Client: My target is a DUF1488 domain-containing protein from Enterobacterales.

Its sequence is: MNQAIQFPDREEWNVITRKVHFPVLINGMLAECTVSESLLHKRYSLNVEAISLFQDNRWDIEEEFEVLIKQDPDQESGTYSLPEDK

My starting minibinder, 65 residues long, is: MTREERIERGILAIDVMLYAIRKKYKDEFLAAGKKAGLTPVQVQRIVHPIFAEIRRVLVAEVRAQ

Co-folded model of the target and the binder:
Amino acid sequence: MNQAIQFPDREEWNVITRKVHFPVLINGMLAECTVSESLLHKRYSLNVEAISLFQDNRWDIEEEFEVLIKQDPDQESGTYSLPEDK
Amino acid sequence: MTREERIERGILAIDVMLYAIRKKYKDEFLAAGKKAGLTPVQVQRIVHPIFAEIRRVLVAEVRAQ
């Protein structure tokens, strides 16, 4: 599949789910990406807010989601997440 | 086409455009930052608010018409 994975410059912290939510466009169709606070803290720093850690590392995180989406381009639930082990 | 549909299409177009610009110039932003003694994290802290502000202004304009 030729690349049409694009990440709008917007993100939200969800206090209930404790995840950063941000959109992705896959061949022009909107889907959702999430990254948990626990993953961000474990990967980067326990002393910084999750939304800041996401913003600081956005470009790397987007590349990870790009790989994940290319491996499973079907939008089963409309939501993509990084595995907790990293 | 409803007003809400027109706005949604405008916002989508803005998001596509801004991502294309950011992606195209990512390595140049990082290289310029490195010459200035900045880490990739520091560069992202500078670039992100700029793109967020551009988006805010453009989206507000689309909603106002």
């Amino acid at each position: 599949m030729n690349q049409a994975i694009q990440f709008p410059d917007r993100e939200e912290w969800n206090v209930i789910t404790r995840k950063v939510h941000f959109p992705v466009l896959i061949n022009g169709m909107l889907a959702e990406c999430t990254v948990s606070e626990s993953l961000l803290h474990k990967r980067y720093s326990l002393n910084v807010e999750a939304i800041s850690l996401f913003q600081d590392n956005r470009w790397d995180i987007e590349e990870e989601f790009e790989v994940l989406i290319k491996q499973d381009p079907d939008q089963e639930s409309g939501t993509y997440s990084l595995p907790e082990d990293k | 086409m409803t007003r809400e549909e027109r706005i949604e299409r405008g916002i989508l177009a803005i998001d596509v455009m801004l991502y294309a610009i950011r992606k195209k110039y990512k390595d140049e932003f990082l290289a310029a930052g490195k010459k200035a003694g900045l880490t990739p994290v520091q560069v992202q802290r500078i670039v992100h608010p700029i793109f967020a502000e551009i988006r805010r202004v453009l989206v507000a304009e689309v909603r106002a018409q």

What is the site like?

Consultant: It spans a target loop from Gln6 to Glu11, a strand bearing Leu25, and a helical stretch with Trp59 and several acidic residues. The binder's first and second helices lie against it. All structures and binding effects here come from a computer model's assessment, not from measurement.

Client: What does the first trial, Tyr19→Ser in the binder's first helix, do?

Consultant: It scores below the start. Tyrosine rests against target Gln6 and Phe7. Serine keeps the Gln6 contact but trades the Phe7 packing for a hydrogen bond to that residue's backbone, apparently a poor exchange in this setting.

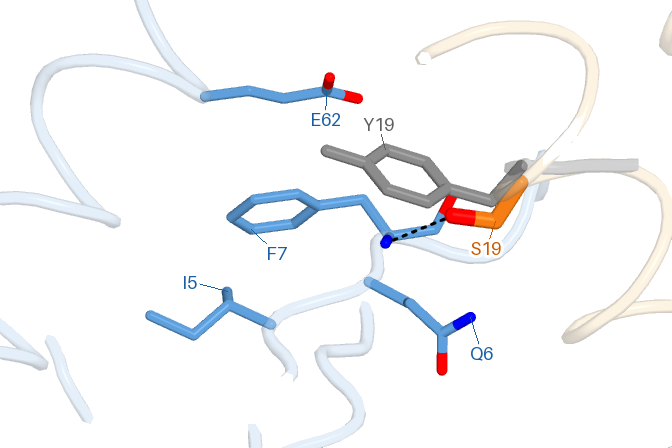
Tyr19→Ser near target Gln6 and Phe7, with the old side chain gray, the new one orange and target residues blue. The close-ups each come from a single predicted structure, whose polar contacts are dashed; the discussion ignores those that don't recur across predictions.

Client: And Ile11→Thr, in the same helix?

Consultant: The predicted effect is neutral. Neither side chain makes lasting contact with the target, and the start remains the current lead.

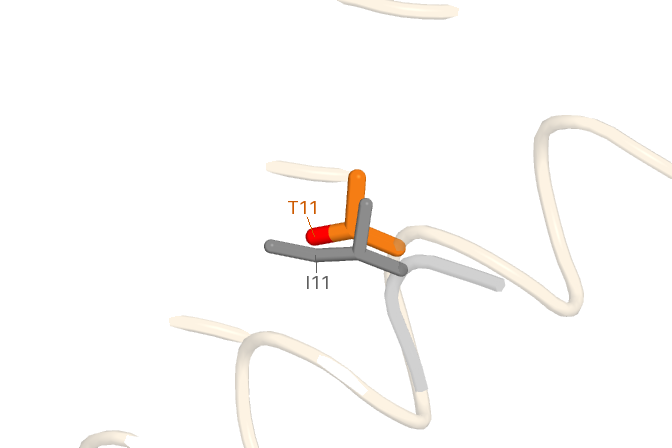
Ile11→Thr, with no target residue near enough to draw.

Client: What about Arg55→Glu in the second helix?

Consultant: It scores about level. Glutamate replaces a like-charge pairing with a salt bridge to target Arg10, and both side chains lie against that residue. The charges look better matched, so the contacts don't explain the flat result.

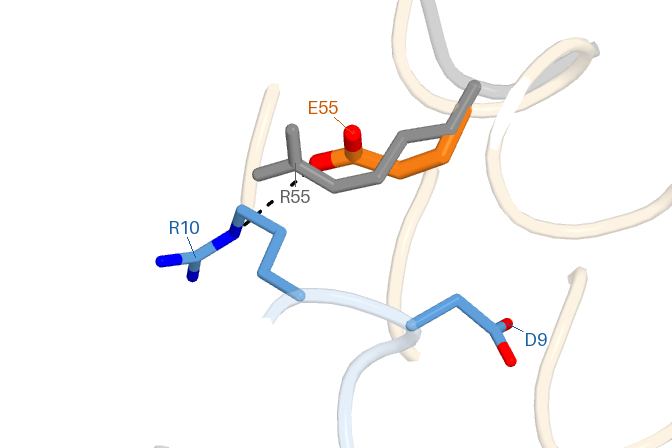
Arg55→Glu beside target Asp9 and Arg10.

Client: How does Lys26→Phe in the first helix fare?

Consultant: It is inferior by the score. Lysine leans on target Trp59 while its charged tip pairs with Glu63. Phenylalanine keeps only the Trp59 contact, so the missing salt bridge is the likely cost.

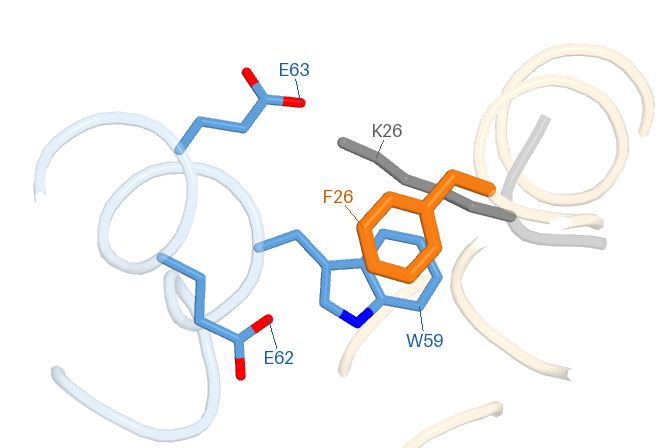
Lys26→Phe with target Trp59, Glu62 and Glu63.

Client: And Arg22→His, a turn earlier?

Consultant: That is a large predicted loss. Arginine forms salt bridges with target Asp9 and Glu62, hydrogen-bonds to the Phe7 backbone and lies against Trp59. With histidine, the binder cannot be placed reliably. A shorter, mostly neutral side chain probably cannot link those acids.

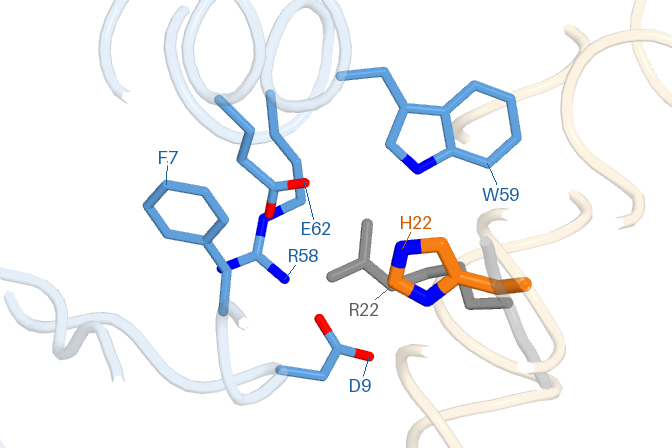
Arg22→His among target Phe7, Asp9, Trp59 and Glu62.

Client: What does His48→Thr do in the second helix?

Consultant: The score hardly moves. Threonine gives up a hydrogen bond to target Glu11 and contact with Gln55, while binder Val16 and Arg22 lose some packing on the loop. These contacts seem dispensable here, though the mutation is not kept.

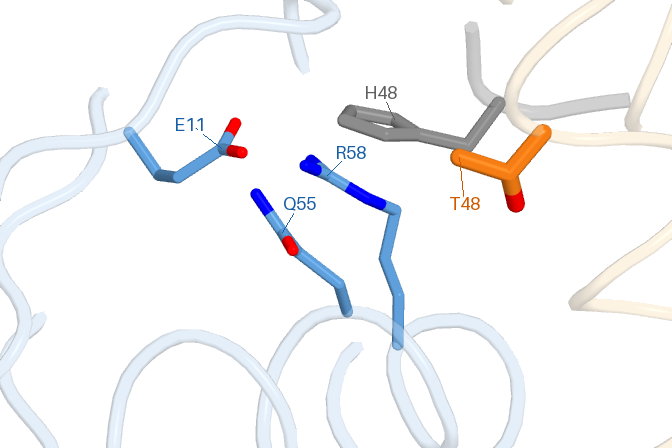
His48→Thr near target Glu11, Gln55 and Arg58.

Client: What about Arg22→Leu?

Consultant: It scores far below the current lead, with no dependable bound arrangement. Leucine offers a hydrophobic surface but cannot form arginine's salt bridges or side-chain hydrogen bond, which again suggests that reach and charge matter.

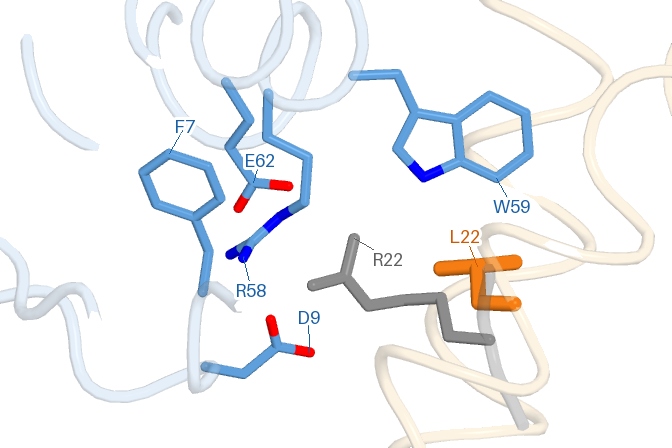
Arg22→Leu among target Phe7, Asp9, Trp59 and Glu62.

Client: And Val57→Ile in the second helix?

Consultant: There is essentially no predicted change. Neither residue steadily engages the target, so the extra carbon presumably has nothing to act on.

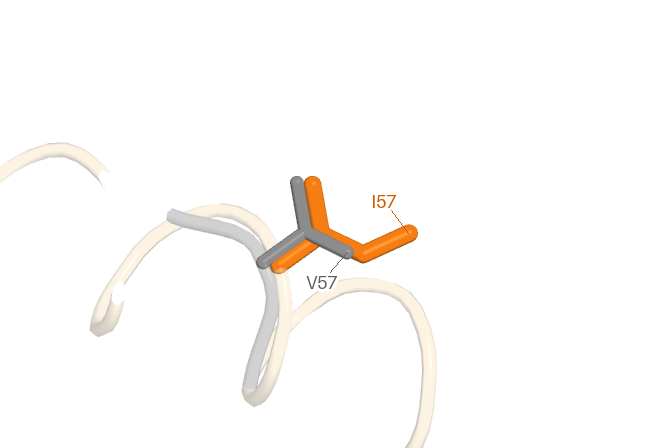
Val57→Ile, with no target residue within drawing range.

Client: How about Val16→Tyr in the first helix?

Consultant: It is predicted to diminish binding sharply. Valine sits against target Gln6, whereas the tyrosine variant has no trustworthy placement. The bulky ring may not fit so close to the loop.

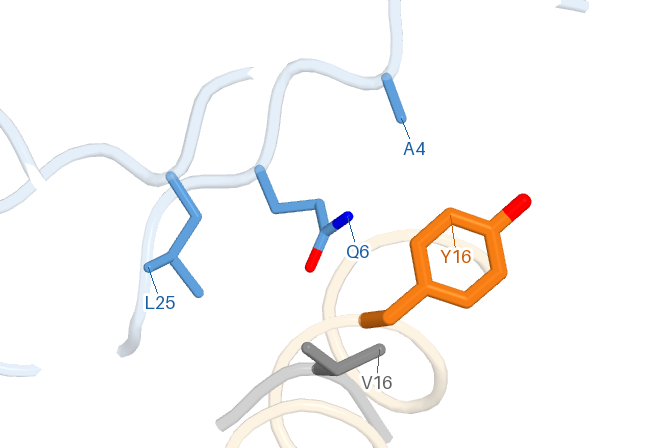
Val16→Tyr near target Ala4, Gln6 and Leu25.

Client: What happens with Lys26→Met?

Consultant: The predicted effect is negative. Methionine mimics lysine's flexible stem and still meets target Trp59, but cannot pair with Glu63. As with phenylalanine, packing alone seems insufficient.

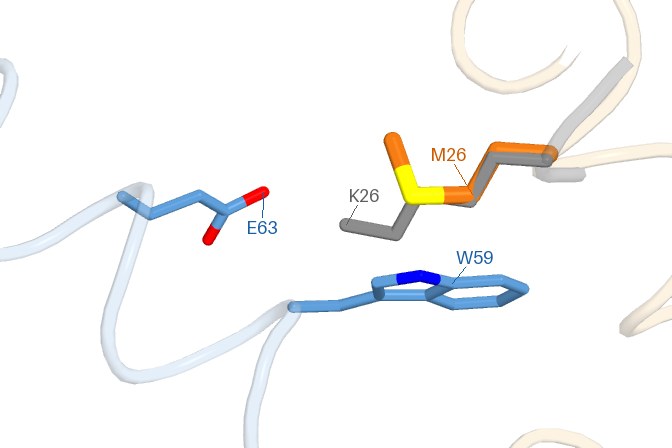
Lys26→Met with target Trp59 and Glu63.

Client: And Leu12→Phe in the first helix?

Consultant: It is superior by the score and becomes the current lead. Leucine reaches only target Leu25, while phenylalanine also meets Pro8 and Leu30, plausibly filling that hydrophobic patch more fully. Binder Asp15 gains a backbone-to-backbone hydrogen bond with target Asp9, although binder Val16 and Arg22 lose some loop contacts.

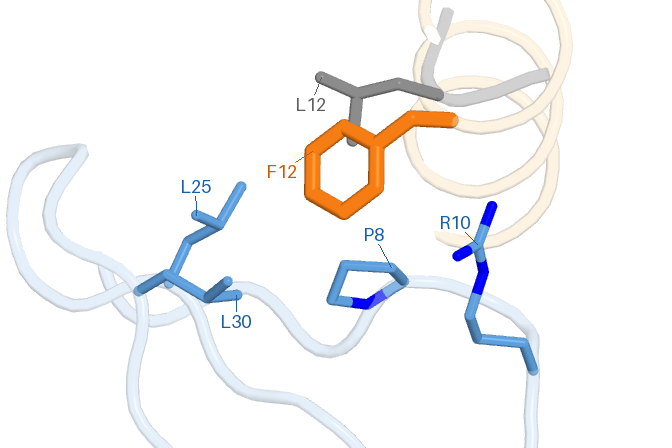
Leu12→Phe near target Pro8, Leu25 and Leu30, with the old binder overlaid on the new pose.

Client: With Phe12 in place, what does Tyr19→Leu do?

Consultant: It brings a large predicted loss. In the current lead, tyrosine touches target Gln6 and Phe7 and hydrogen-bonds to the Ile5 backbone. Leucine yields no reliable complex. Its branched shape may suit this spot poorly, but the cause is uncertain.

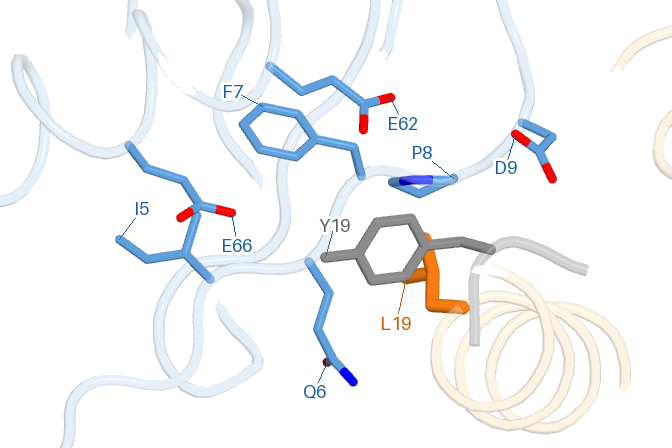
Tyr19→Leu beside target Ile5, Gln6 and Phe7.

Client: What about Gln44→Ile in the second helix?

Consultant: It is far inferior by the score. Glutamine hydrogen-bonds to the backbone of target Asp56, Arg58 and Trp59. Isoleucine still touches Asp56 and Trp59 but has no side-chain amide, probably leaving those backbone groups without partners. Binder Asp15 also loses its bond to target Asp9.

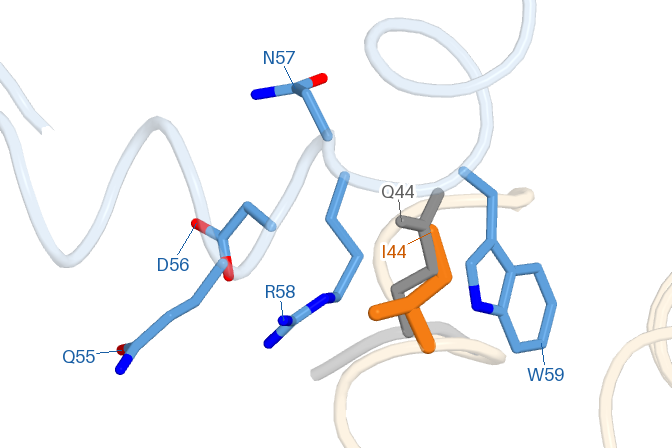
Gln44→Ile against target Asp56, Asn57, Arg58 and Trp59.

Client: And His48→Tyr?

Consultant: The predicted effect is strongly negative. Histidine rests on target Gln55, while tyrosine only grazes Asp9, Glu11, Gln55 and Arg58. Binder Phe12 also loses target Leu30, and binder Arg22 loses target Trp59. Since threonine is tolerated in the starting design, the larger ring may be nudging the binder out of position.

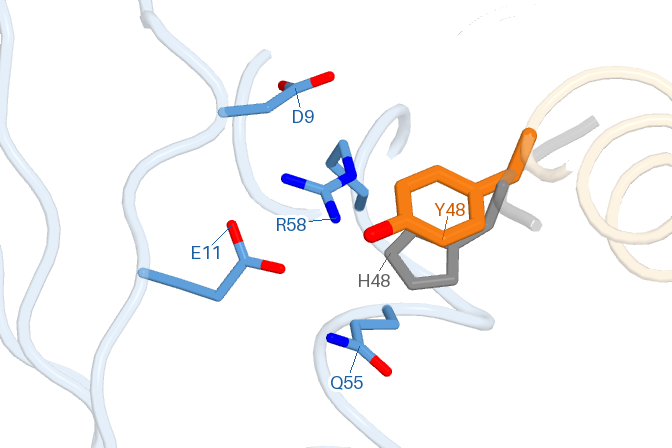
His48→Tyr near target Asp9, Glu11, Gln55 and Arg58.

Client: How does Arg22→His fare alongside Phe12?

Consultant: It again scores far lower, with no convincing placement. Arginine still bridges target Asp9 and Glu62 in the current lead, and the added packing at Phe12 apparently cannot make up for replacing it.

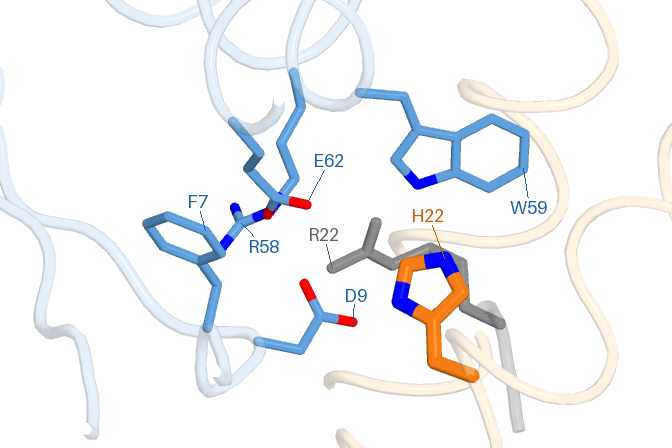
Arg22→His in the Phe12 design, near target Asp9, Trp59 and Glu62.

Client: And Ile11→Thr on this background?

Consultant: This time it is a predicted gain, and Thr11 joins Phe12 in the current lead. Either side chain merely brushes target Arg10, while binder His48 picks up a hydrogen bond to target Gln55. The local contacts don't explain the gain, but it shows that a mutation's score can depend on its background.

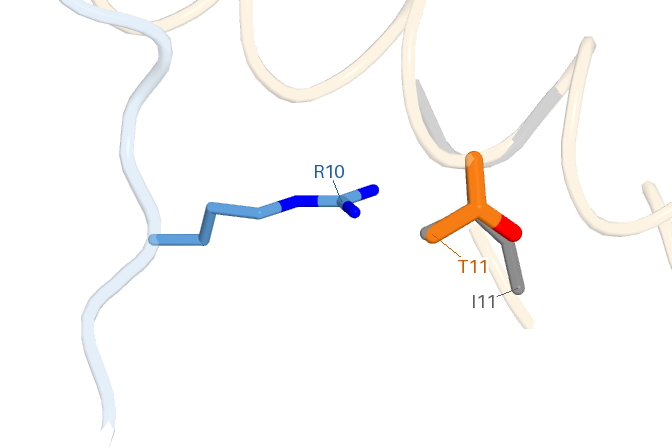
Ile11→Thr beside target Arg10.

Client: What does Phe12→Trp do?

Consultant: It scores below the current lead. Tryptophan keeps phenylalanine's contacts with target Pro8, Arg10, Leu25 and Leu30 and adds Pro23, so lost contacts are not the explanation. Perhaps phenylalanine already matches the patch and the larger ring fits less comfortably.

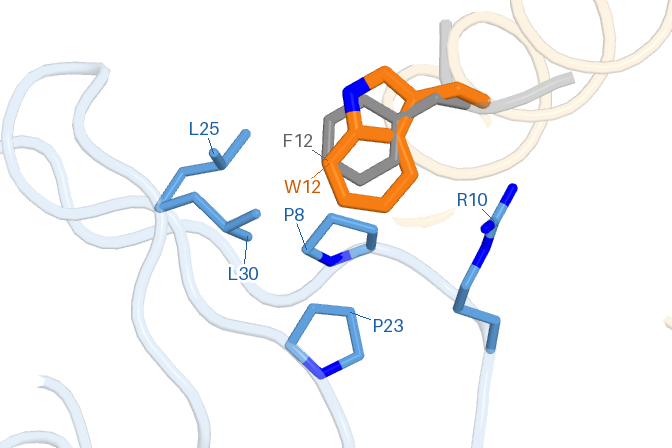
Phe12→Trp among target Pro8, Arg10, Pro23, Leu25 and Leu30.

Client: How about Lys26→Val?

Consultant: The predicted loss is large. Valine keeps contact with target Trp59 but, like the other replacements, forfeits the Glu63 salt bridge. It is also short and less at home in a helix, which may add to the cost.

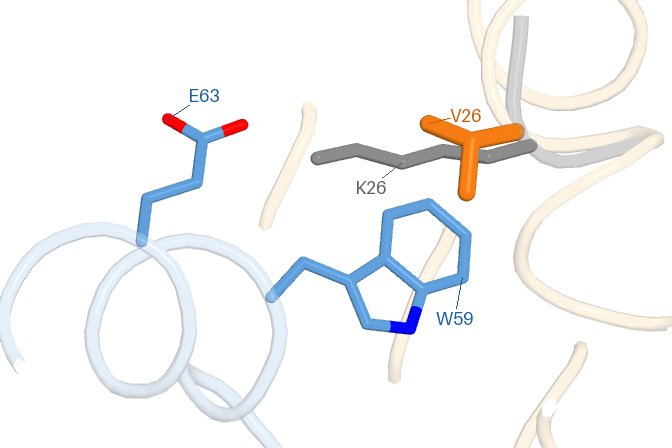
Lys26→Val with target Trp59 and Glu63.

Client: And Tyr19→Gly?

Consultant: It is predicted to boost binding and is carried forward. Tyrosine lies against target Gln6, Phe7 and Pro8, whereas glycine only skims Phe7, Pro8 and Asp9. Binder Arg22 gains packing on target Arg58 but loses its Glu62 salt bridge, and binder Phe12 and Val43 also shed contacts. These changes don't readily explain the gain. Having no side chain may let the helix settle against the loop as serine and leucine cannot, though those trials use different backgrounds.

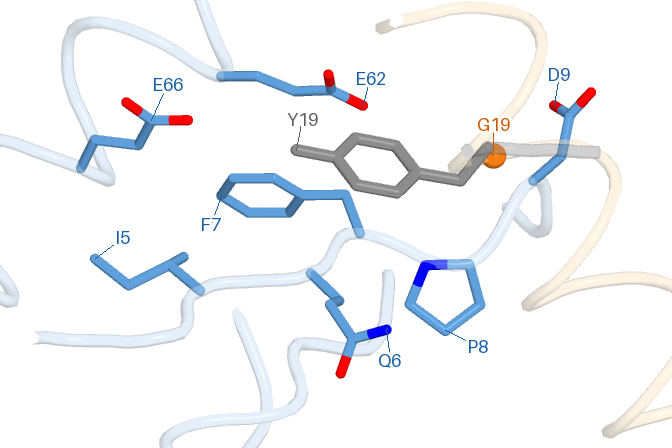
Tyr19→Gly beside target Gln6, Phe7, Pro8 and Asp9.

Client: Which design is best overall?

Consultant: The one combining Ile11→Thr, Leu12→Phe and Tyr19→Gly. It scores far above the start, and its interface is predicted with confidence.

Its sequence is: MTREERIERGTFAIDVMLGAIRKKYKDEFLAAGKKAGLTPVQVQRIVHPIFAEIRRVLVAEVRAQ

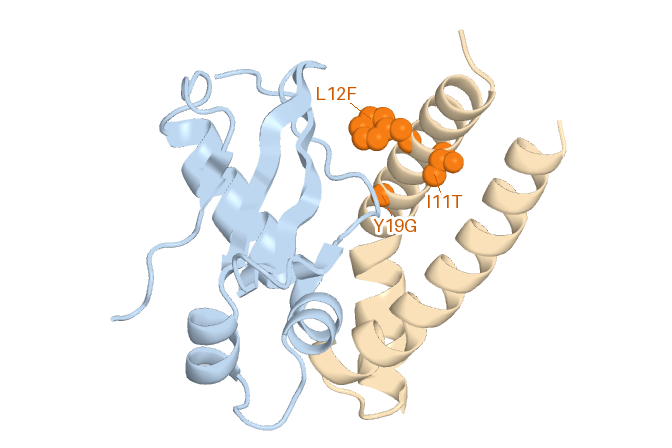
The final complex, with the target pale blue, the binder pale orange and the side chains that differ from the start as orange spheres.

Client: So what does this target want from a binder?

Consultant: The predictions favor three polar anchors on the binder: Arg22 reaching target Asp9, Lys26 lying on target Trp59 while pairing with Glu63, and Gln44 hydrogen-bonding to the target's helical backbone. They also favor phenylalanine at binder position 12, over leucine or tryptophan, for the target patch of Pro8, Pro23, Leu25 and Leu30. Near the loop, they prefer a compact Val16, Thr11 once Phe12 is present, and Gly19 in that combined setting.

In the final model, binder Phe29 and Leu30 also cover target Trp59. Binder Glu8 and Asp15 pair with target Arg10, and binder Lys23 and Arg45 with target Glu66 and Asp56, respectively, though no trial tests these positions.

The predictions argue against hydrophobic replacements for the anchors, histidine at binder position 22, tyrosine at 16 or 48, and serine or leucine at 19.